# Editing a minibinder against a STAS protein

The starting design is an 81-residue minibinder that rests two helices on the sulfate transporter/antisigma-factor antagonist STAS from Gordonia bronchialis. All structures and outcomes here are model predictions, not experimental results.

Target sequence: MTASKPYCLQRFSGEIDMRNTIDFAAVLDRILVEPHDRIVIDMTCVDFAGTSALTVLTQFCAAATESSTRVVVACGRAVARPIEACGLGPIETYDSVDAAIRAISTP

Starting binder sequence: GKYELRDKNGEVLTIEDMKDPEEITDILIEKQGIDHVFLSINEYFKQFKEDNKDDPEAIEFLMQVEDIMFRRLVKKIKEED

Structure prediction before any mutation:
């Protein structure tokens, strides 16, 4: 079997609201400082992401695209549905970490 | 924007009207559906924040109200599942 391409995996959990969005953004900024080609953001255990958090996520994905870095986001409906309804993105979302890893591992 | 937020009487909402954000959100969901309310809140609060960008206390209040309304919408999504 051929080994999959390396990727950075970052997990978040709980709630990301106006009180802790600064911390969320700081973690994402740290990831962008490092030279990654492929990033998986695992938000499947995030129960709530407010508008500020979704804005930060959108900006992160856009910044990664500018650097030719591919980002995929694993998340549940609590995160995916507001992204879709508000037309945020483009953001590649998947309903499981395994699906996101499979997506980022193919050319 | 394209959508106006309205209270239970059909009147256009103001910042003062948003003293009970959960109740207003439920009314909007009943009239417009969850997805339209997500979009309307996102667009309407962008305009509210821009109109009040030089007033830090107003910005803090708007962010709190937006967060409460967004949480109510997410709760409704979970209830649909």
């Amino acid at each position: 079997m051929t080994a999959s391409k390396p990727y950075c995996l970052q997990r978040f959990s709980g709630e990301i609201d106006m009180r802790n969005t600064i911390d969320f953004a700081a973690v994402l900024d740290r990831i962008l400082v490092e030279p990654h080609d492929r990033i998986v953001i695992d938000m499947t255990c995030v129960d709530f992401a407010g508008t500020s958090a979704l804005t930060v996520l959108t900006q992160f994905c856009a910044a990664a695209t500018e650097s030719s870095t591919r980002v995929v986001v694993a998340c549940g409906r609590a995160v995916a549905r507001p992204i879709e309804a508000c037309g945020l993105g483009p953001i590649e979302t998947y309903d499981s970490v395994d699906a996101a890893i499979r997506a980022i591992s193919t050319p | 924007g394209k959508y106006e937020l309205r209270d239970k009487n059909g009147e256009v909402l103001t910042i003062e009207d948003m003293k009970d954000p959960e109740e207003i959100t439920d009314i909007l969901i009943e009239k417009q559906g969850i997805d339209h309310v997500f979009l309307s809140i996102n667009e309407y609060f962008k305009q509210f924040k821009e109109d009040n960008k030089d007033d830090p206390e107003a910005i803090e209040f708007l962010m709190q109200v937006e967060d409460i309304m967004f949480r109510r919408l997410v709760k409704k999504i979970k209830e649909e599942d």

The binder's third helix lays Asp35, Phe38, Leu39 and Asn42 along a target helix bearing Arg81, Pro82, Ala85 and Cys86. The binder's fourth helix runs from the target's Met18 and Thr51, across Phe48, to Arg77, with the binder's Phe70 and Val74 in the middle and charged pairs around the edges. Each trial edits the binder and is compared with the best design so far.

## Trial 1: D35L

The binder's Asp35, in the third helix, forms a salt bridge with the target's Arg81 and lies against Ala85. If D35L is introduced, the predicted verdict for binding is severe impairment. The variant has no reliable pose from which to read new contacts. Leucine is similar in size but uncharged, so losing the salt bridge is the likely cause. Asp35 stays.

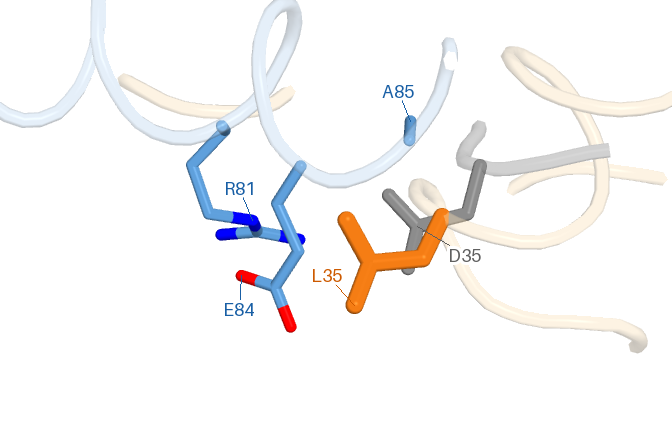
D35L near the target's Arg81, Glu84 and Ala85, with the old side chain gray, the new one orange and target residues blue. Each close-up shows one of several predicted models, with close polar atoms joined by dashes; the text follows the consensus of the predictions, so the two can differ.

## Trial 2: F70Y

The binder's Phe70 nestles among the target's Phe48, Gly50, Thr51, Leu54 and Pro82. The predicted effect of F70Y on binding is detrimental. Tyrosine keeps these neighbors except Leu54. Its hydroxyl finds no hydrogen-bond partner on the target, and a polar tip probably fits poorly in this largely nonpolar patch. Phe70 stays.

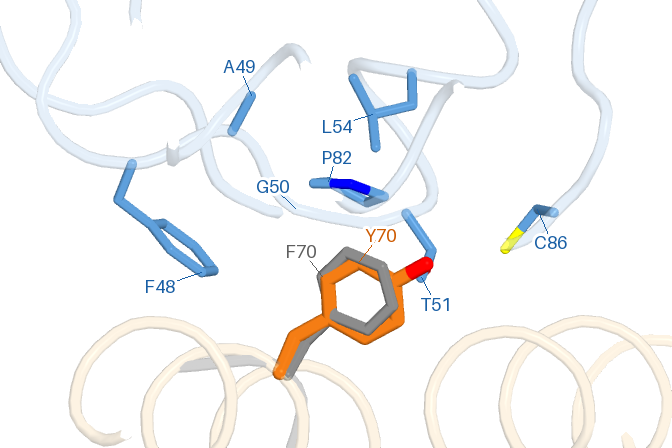
F70Y among target residues including Phe48, Thr51, Leu54 and Pro82.

## Trial 3: E66L

In the fourth helix, the binder's Glu66 touches and hydrogen-bonds to the target's Thr51. E66L is expected to leave binding about as it is. Leucine only grazes Thr51, while the binder's Ile34 settles against target Arg81 and its Glu60 against target Met18. Either the hydrogen bond is worth little or these gains offset it. The edit is not kept.

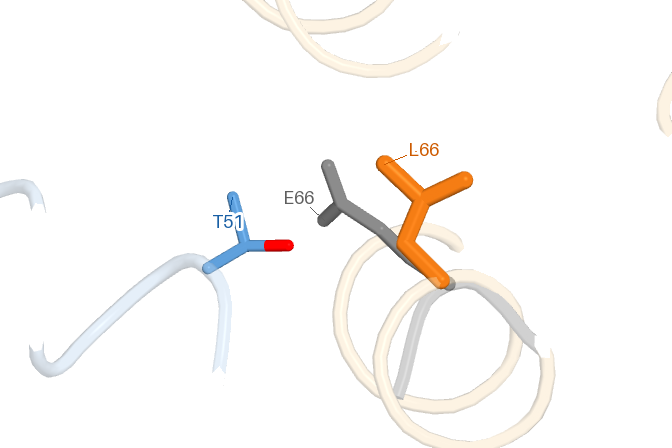
E66L beside the target's Thr51.

## Trial 4: D35W

This edit puts tryptophan in place of the binder's Asp35, the partner of the target's Arg81 and neighbor of Ala85. Assuming the binder acquires D35W, the modelled complex is far less stable. Again no dependable pose emerges. Two hydrophobic residues of very different size fare similarly, which points to the missing carboxylate more than to bulk. Asp35 stays.

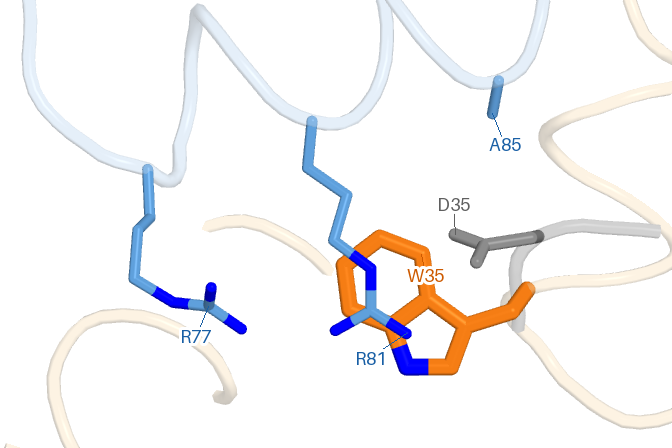
D35W laid onto the earlier design's pose, with the target's Arg77, Arg81 and Ala85.

## Trial 5: I34V

The binder's Ile34 only brushes the target's Arg81. If I34V is introduced, the predicted verdict is essentially no change. Valine brushes Arg81 just as lightly, so the extra carbon of isoleucine seems to contribute little. The edit is dropped.

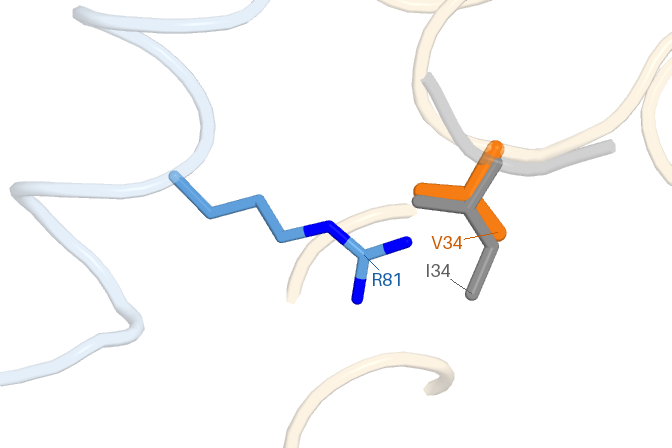
I34V near the target's Arg81.

## Trial 6: N42Y

The binder's Asn42, in the third helix, rests on the target's Cys86. The computed effect of N42Y on binding is favorable. Tyrosine keeps Cys86 and also reaches the target's Thr51 and Leu88. The large ring probably covers nonpolar surface that the short, polar asparagine leaves open. N42Y is carried forward in the new best design so far.

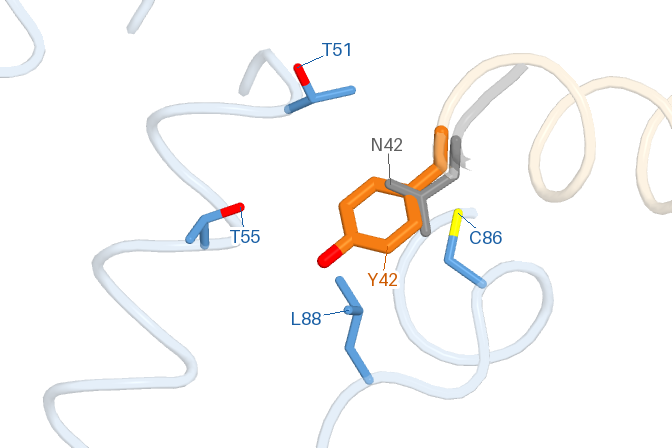
N42Y with the target's Thr51, Thr55, Cys86 and Leu88.

## Trial 7: E66H

Histidine now replaces the binder's Glu66, which lies against the target's Thr51 and hydrogen-bonds to it. E66H is expected to weaken binding. Histidine preserves both interactions, but the binder's Gln64 loses target Met18 and its Phe70 loses target Thr51. Since leucine gives up the hydrogen bond at no evident cost in trial 3, that bond seems not to decide the outcome. The rigid ring may instead disturb nearby packing. Glu66 stays.

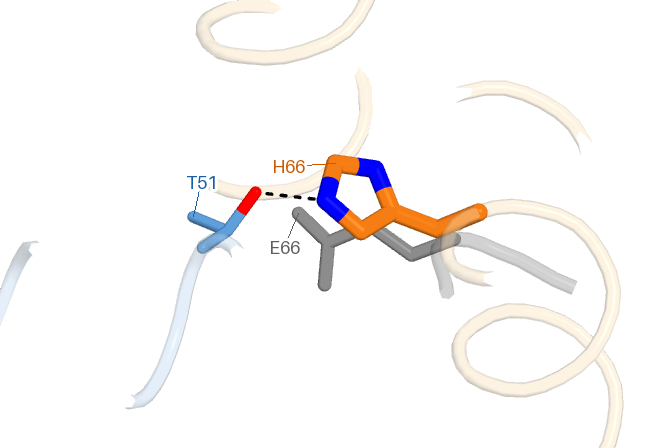
E66H beside the target's Thr51.

## Trial 8: I77L

The binder's Ile77, late in the fourth helix, leans on the target's Arg77 and Arg81. Assuming the binder acquires I77L, the complex is predicted to be about as stable as before. Leucine touches the same arginines. Their long carbon stems can pack against nonpolar groups, and either branching pattern apparently serves. The edit is not kept.

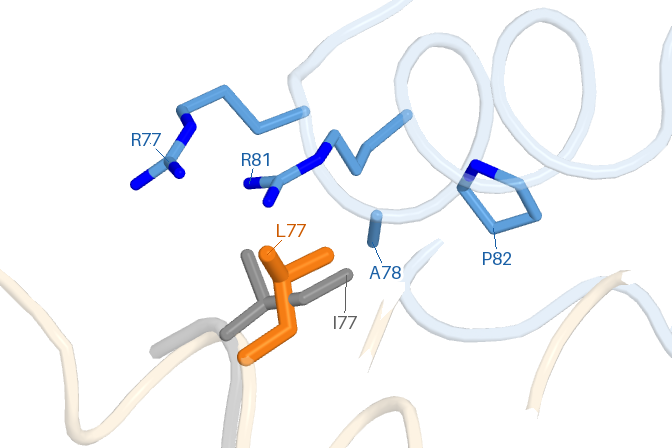
I77L with the target's Arg77, Ala78, Arg81 and Pro82.

## Trial 9: Y42H

The binder's Tyr42 spans the target's Thr51, Cys86 and Leu88. If Y42H is introduced, the predicted verdict for binding is impairment. Histidine reaches only Cys86, as asparagine does. Elsewhere the binder's Phe70 loses target Leu54, while its Ile34 gains target Arg81. All the residues tried at position 42 suggest that reach matters, and that a smaller, more polar ring falls short. Tyr42 stays.

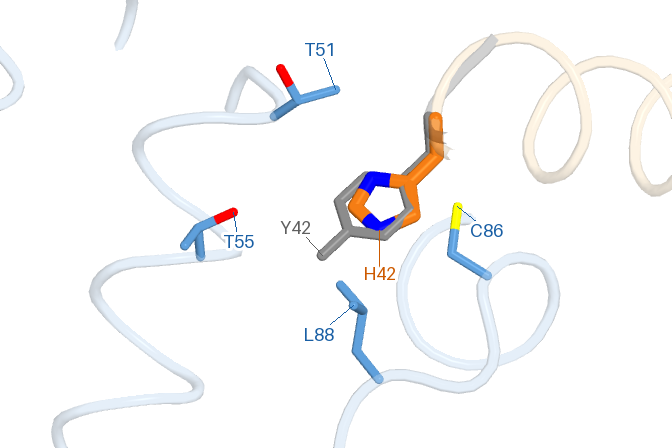
Y42H with the target's Thr51, Thr55, Cys86 and Leu88.

## Trial 10: R71Y

The binder's Arg71 forms salt bridges with the target's Glu15 and Asp17 and lies on Phe48, but also sits near the like-charged Arg19. The predicted effect of R71Y on binding is neutral. Tyrosine hydrogen-bonds to Glu15 and stays on Phe48. That bond and relief from repulsion may balance the lost salt bridges, a reminder to read a charge against all its neighbors. Arg71 stays.

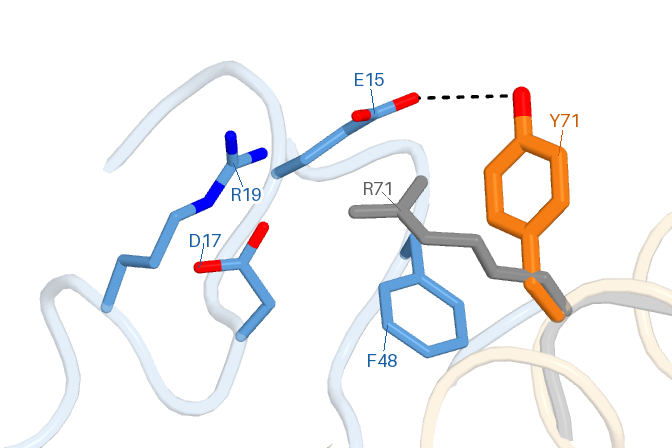
R71Y with the target's Glu15, Asp17, Arg19 and Phe48.

## Trial 11: G1S

Gly1, in a loop at the binder's amino terminus, has no lasting contact with the target. G1S is expected to leave binding much as it is. Serine makes no lasting contact either, so its hydroxyl presumably has nothing to add. The edit is dropped.

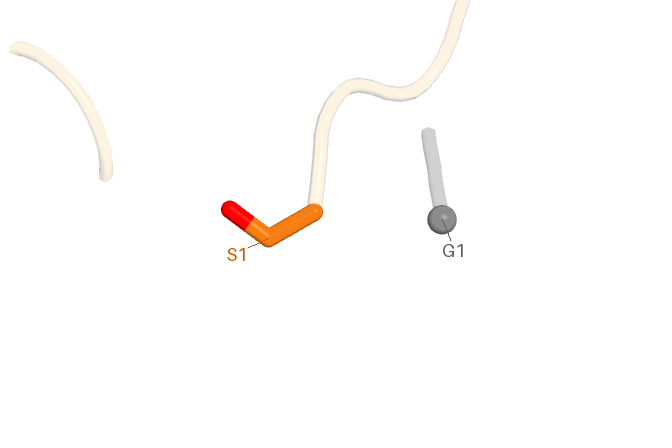
G1S, with no target residue close enough to be drawn.

## Trial 12: I34L

Leucine replaces the binder's Ile34, which skims the target's Arg81. Assuming the binder acquires I34L, the modelled complex is roughly as stable as before. Leucine also skims Arg81, and the binder's Ile77 picks up target Pro82 without evident benefit. Together with valine, this suggests that position 34 is peripheral. Ile34 stays.

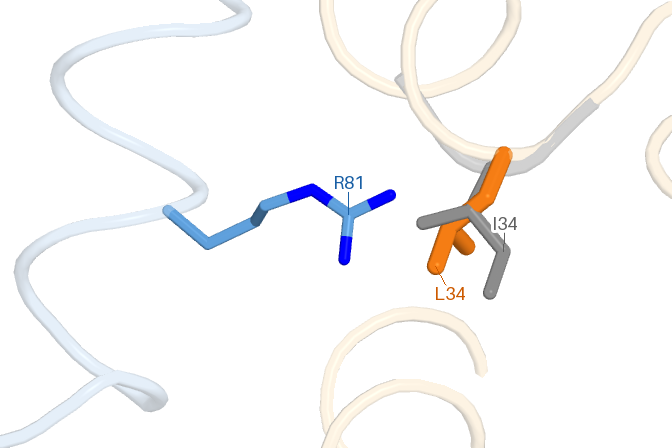
I34L near the target's Arg81.

## Trial 13: E60M

The binder's Glu60, in the fourth helix, makes glancing contact with the target's Met18. If E60M is introduced, the predicted verdict is no appreciable change. The new methionine does settle against Met18, a reasonable nonpolar pairing, but a contact at the rim may bury too little surface to matter. The edit is not kept.

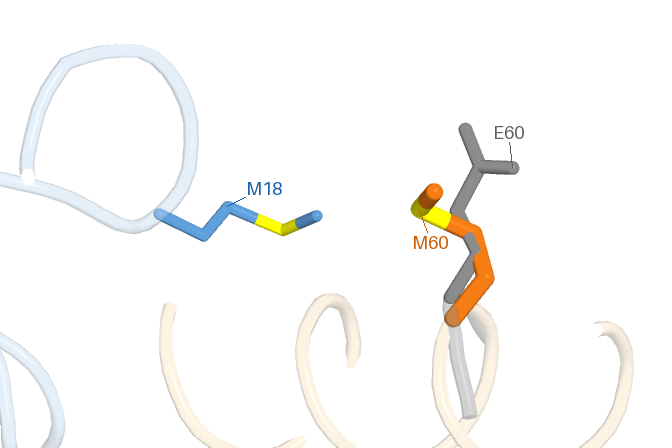
E60M beside the target's Met18.

## Trial 14: M63Q

The binder's Met63, a turn further along, rests against the target's Met18. The computed effect of M63Q on binding is favorable. Glutamine keeps that contact and adds a hydrogen bond to the target's Thr51. Similar in length to methionine but tipped with an amide, it plausibly suits a spot between a nonpolar side chain and a hydroxyl.

Meanwhile the binder's Phe70 loses the target's Gly50, Leu54 and Pro82, so those particular contacts appear dispensable in this setting. M63Q joins N42Y in the best design so far.

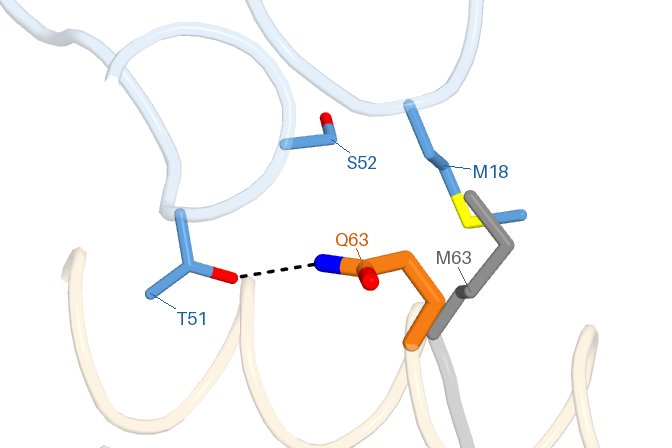
M63Q with the target's Met18, Thr51 and Ser52.

## Trial 15: I77L

With Gln63 in place, the binder's Ile77 still leans on the target's Arg77 and Arg81. On this background, I77L is expected to leave binding about as it is. Leucine again keeps both contacts, supporting the idea that the two isomers are interchangeable here. Ile77 stays.

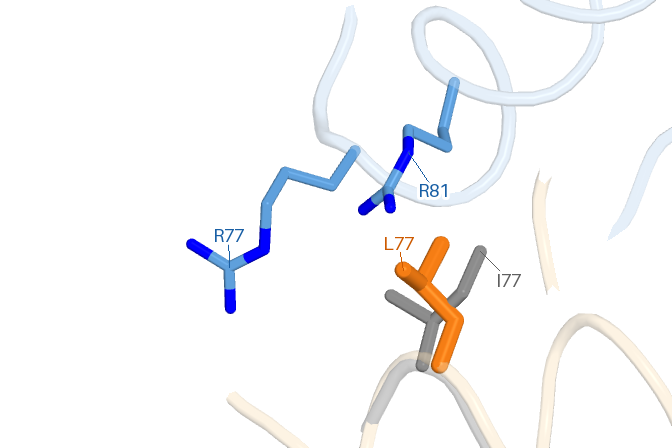
I77L with the target's Arg77 and Arg81.

## Trial 16: D81R

Asp81, the binder's carboxy-terminal residue, touches the target's Arg77 and forms a salt bridge with it. Assuming the binder acquires D81R, the complex is predicted to be about as stable as before. The new arginine has no persistent target contact. A flexible chain end can probably swing away from a like charge, and its exposed salt bridge may be worth little to begin with. Asp81 stays.

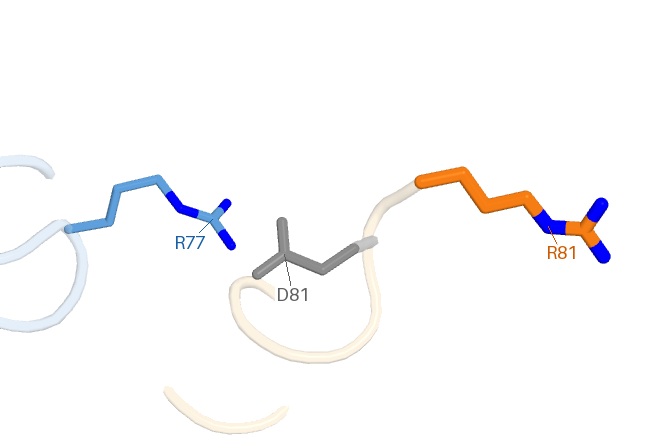
D81R near the target's Arg77.

## Trial 17: L39K

The binder's Leu39, in the third helix, sits against the target's Cys86. If L39K is introduced, the predicted verdict is little or no change. Lysine only grazes the target's Ala85 and Cys86. The position is probably open enough for the charged tip to stay in water. The edit is dropped.

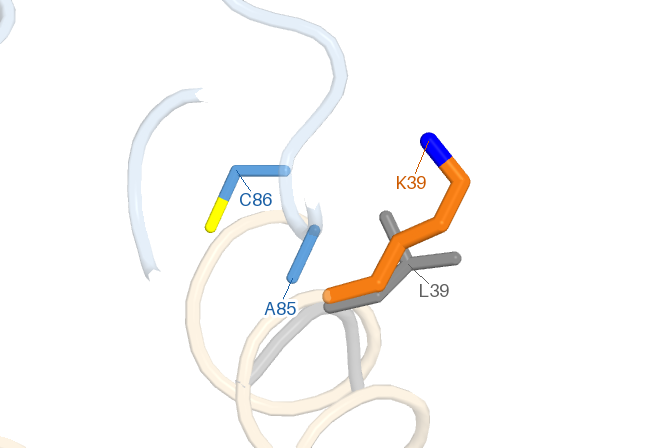
L39K with the target's Ala85 and Cys86.

## Trial 18: Q64M

The binder's Gln64 lies against the target's Met18. The predicted effect of Q64M on binding is neutral. Methionine makes only a faint contact there, and as at position 60, a more nonpolar side chain near Met18 appears to offer no advantage. Gln64 stays.

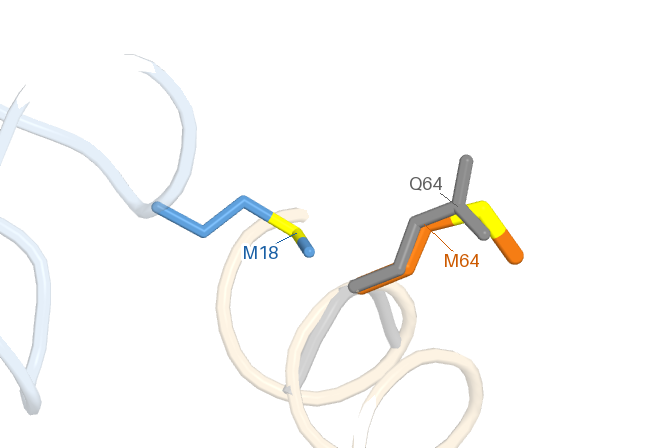
Q64M beside the target's Met18.

## The final design

The best design overall carries N42Y+M63Q. It is predicted to bind far better than the start, with a confidently modelled interface. Each edit brings a predicted gain in its own trial.

Final binder sequence: GKYELRDKNGEVLTIEDMKDPEEITDILIEKQGIDHVFLSIYEYFKQFKEDNKDDPEAIEFLQQVEDIMFRRLVKKIKEED

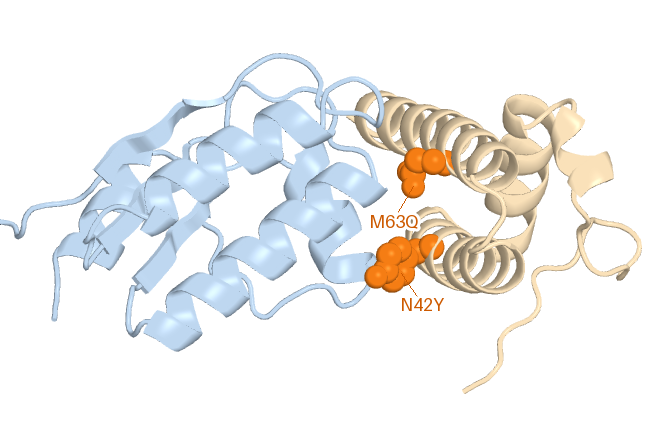
The whole final complex, with the target pale blue, the binder pale orange and the side chains changed by N42Y+M63Q as orange spheres.

## What this target wants from a binder

The predictions favor keeping aspartate at binder position 35, paired with the target's Arg81. They favor a large aromatic, tyrosine, at 42 to span the target's Thr51, Cys86 and Leu88. At 63 they favor glutamine, which touches the target's Met18 while hydrogen-bonding to Thr51. At 70 they prefer phenylalanine, which ends up against the target's Phe48, Thr51 and Cys86.

The binder's Phe38 and Val74 add nonpolar packing, its Asp67 hydrogen-bonds to the backbone of target Met18, and its Glu80 pairs with target Arg81. None of these is edited, so their importance is untested.

The predictions argue most strongly against hydrophobic replacements at binder position 35, and also against tyrosine at 70, histidine at 66 and smaller polar residues at 42. Binder positions 1, 34, 39, 60, 64, 71, 77 and 81 tolerate the substitutions tried, without predicted gain. Both favorable edits reach the target's Thr51 while keeping an existing contact, whereas extra methionines around the target's Met18 bring no computed benefit.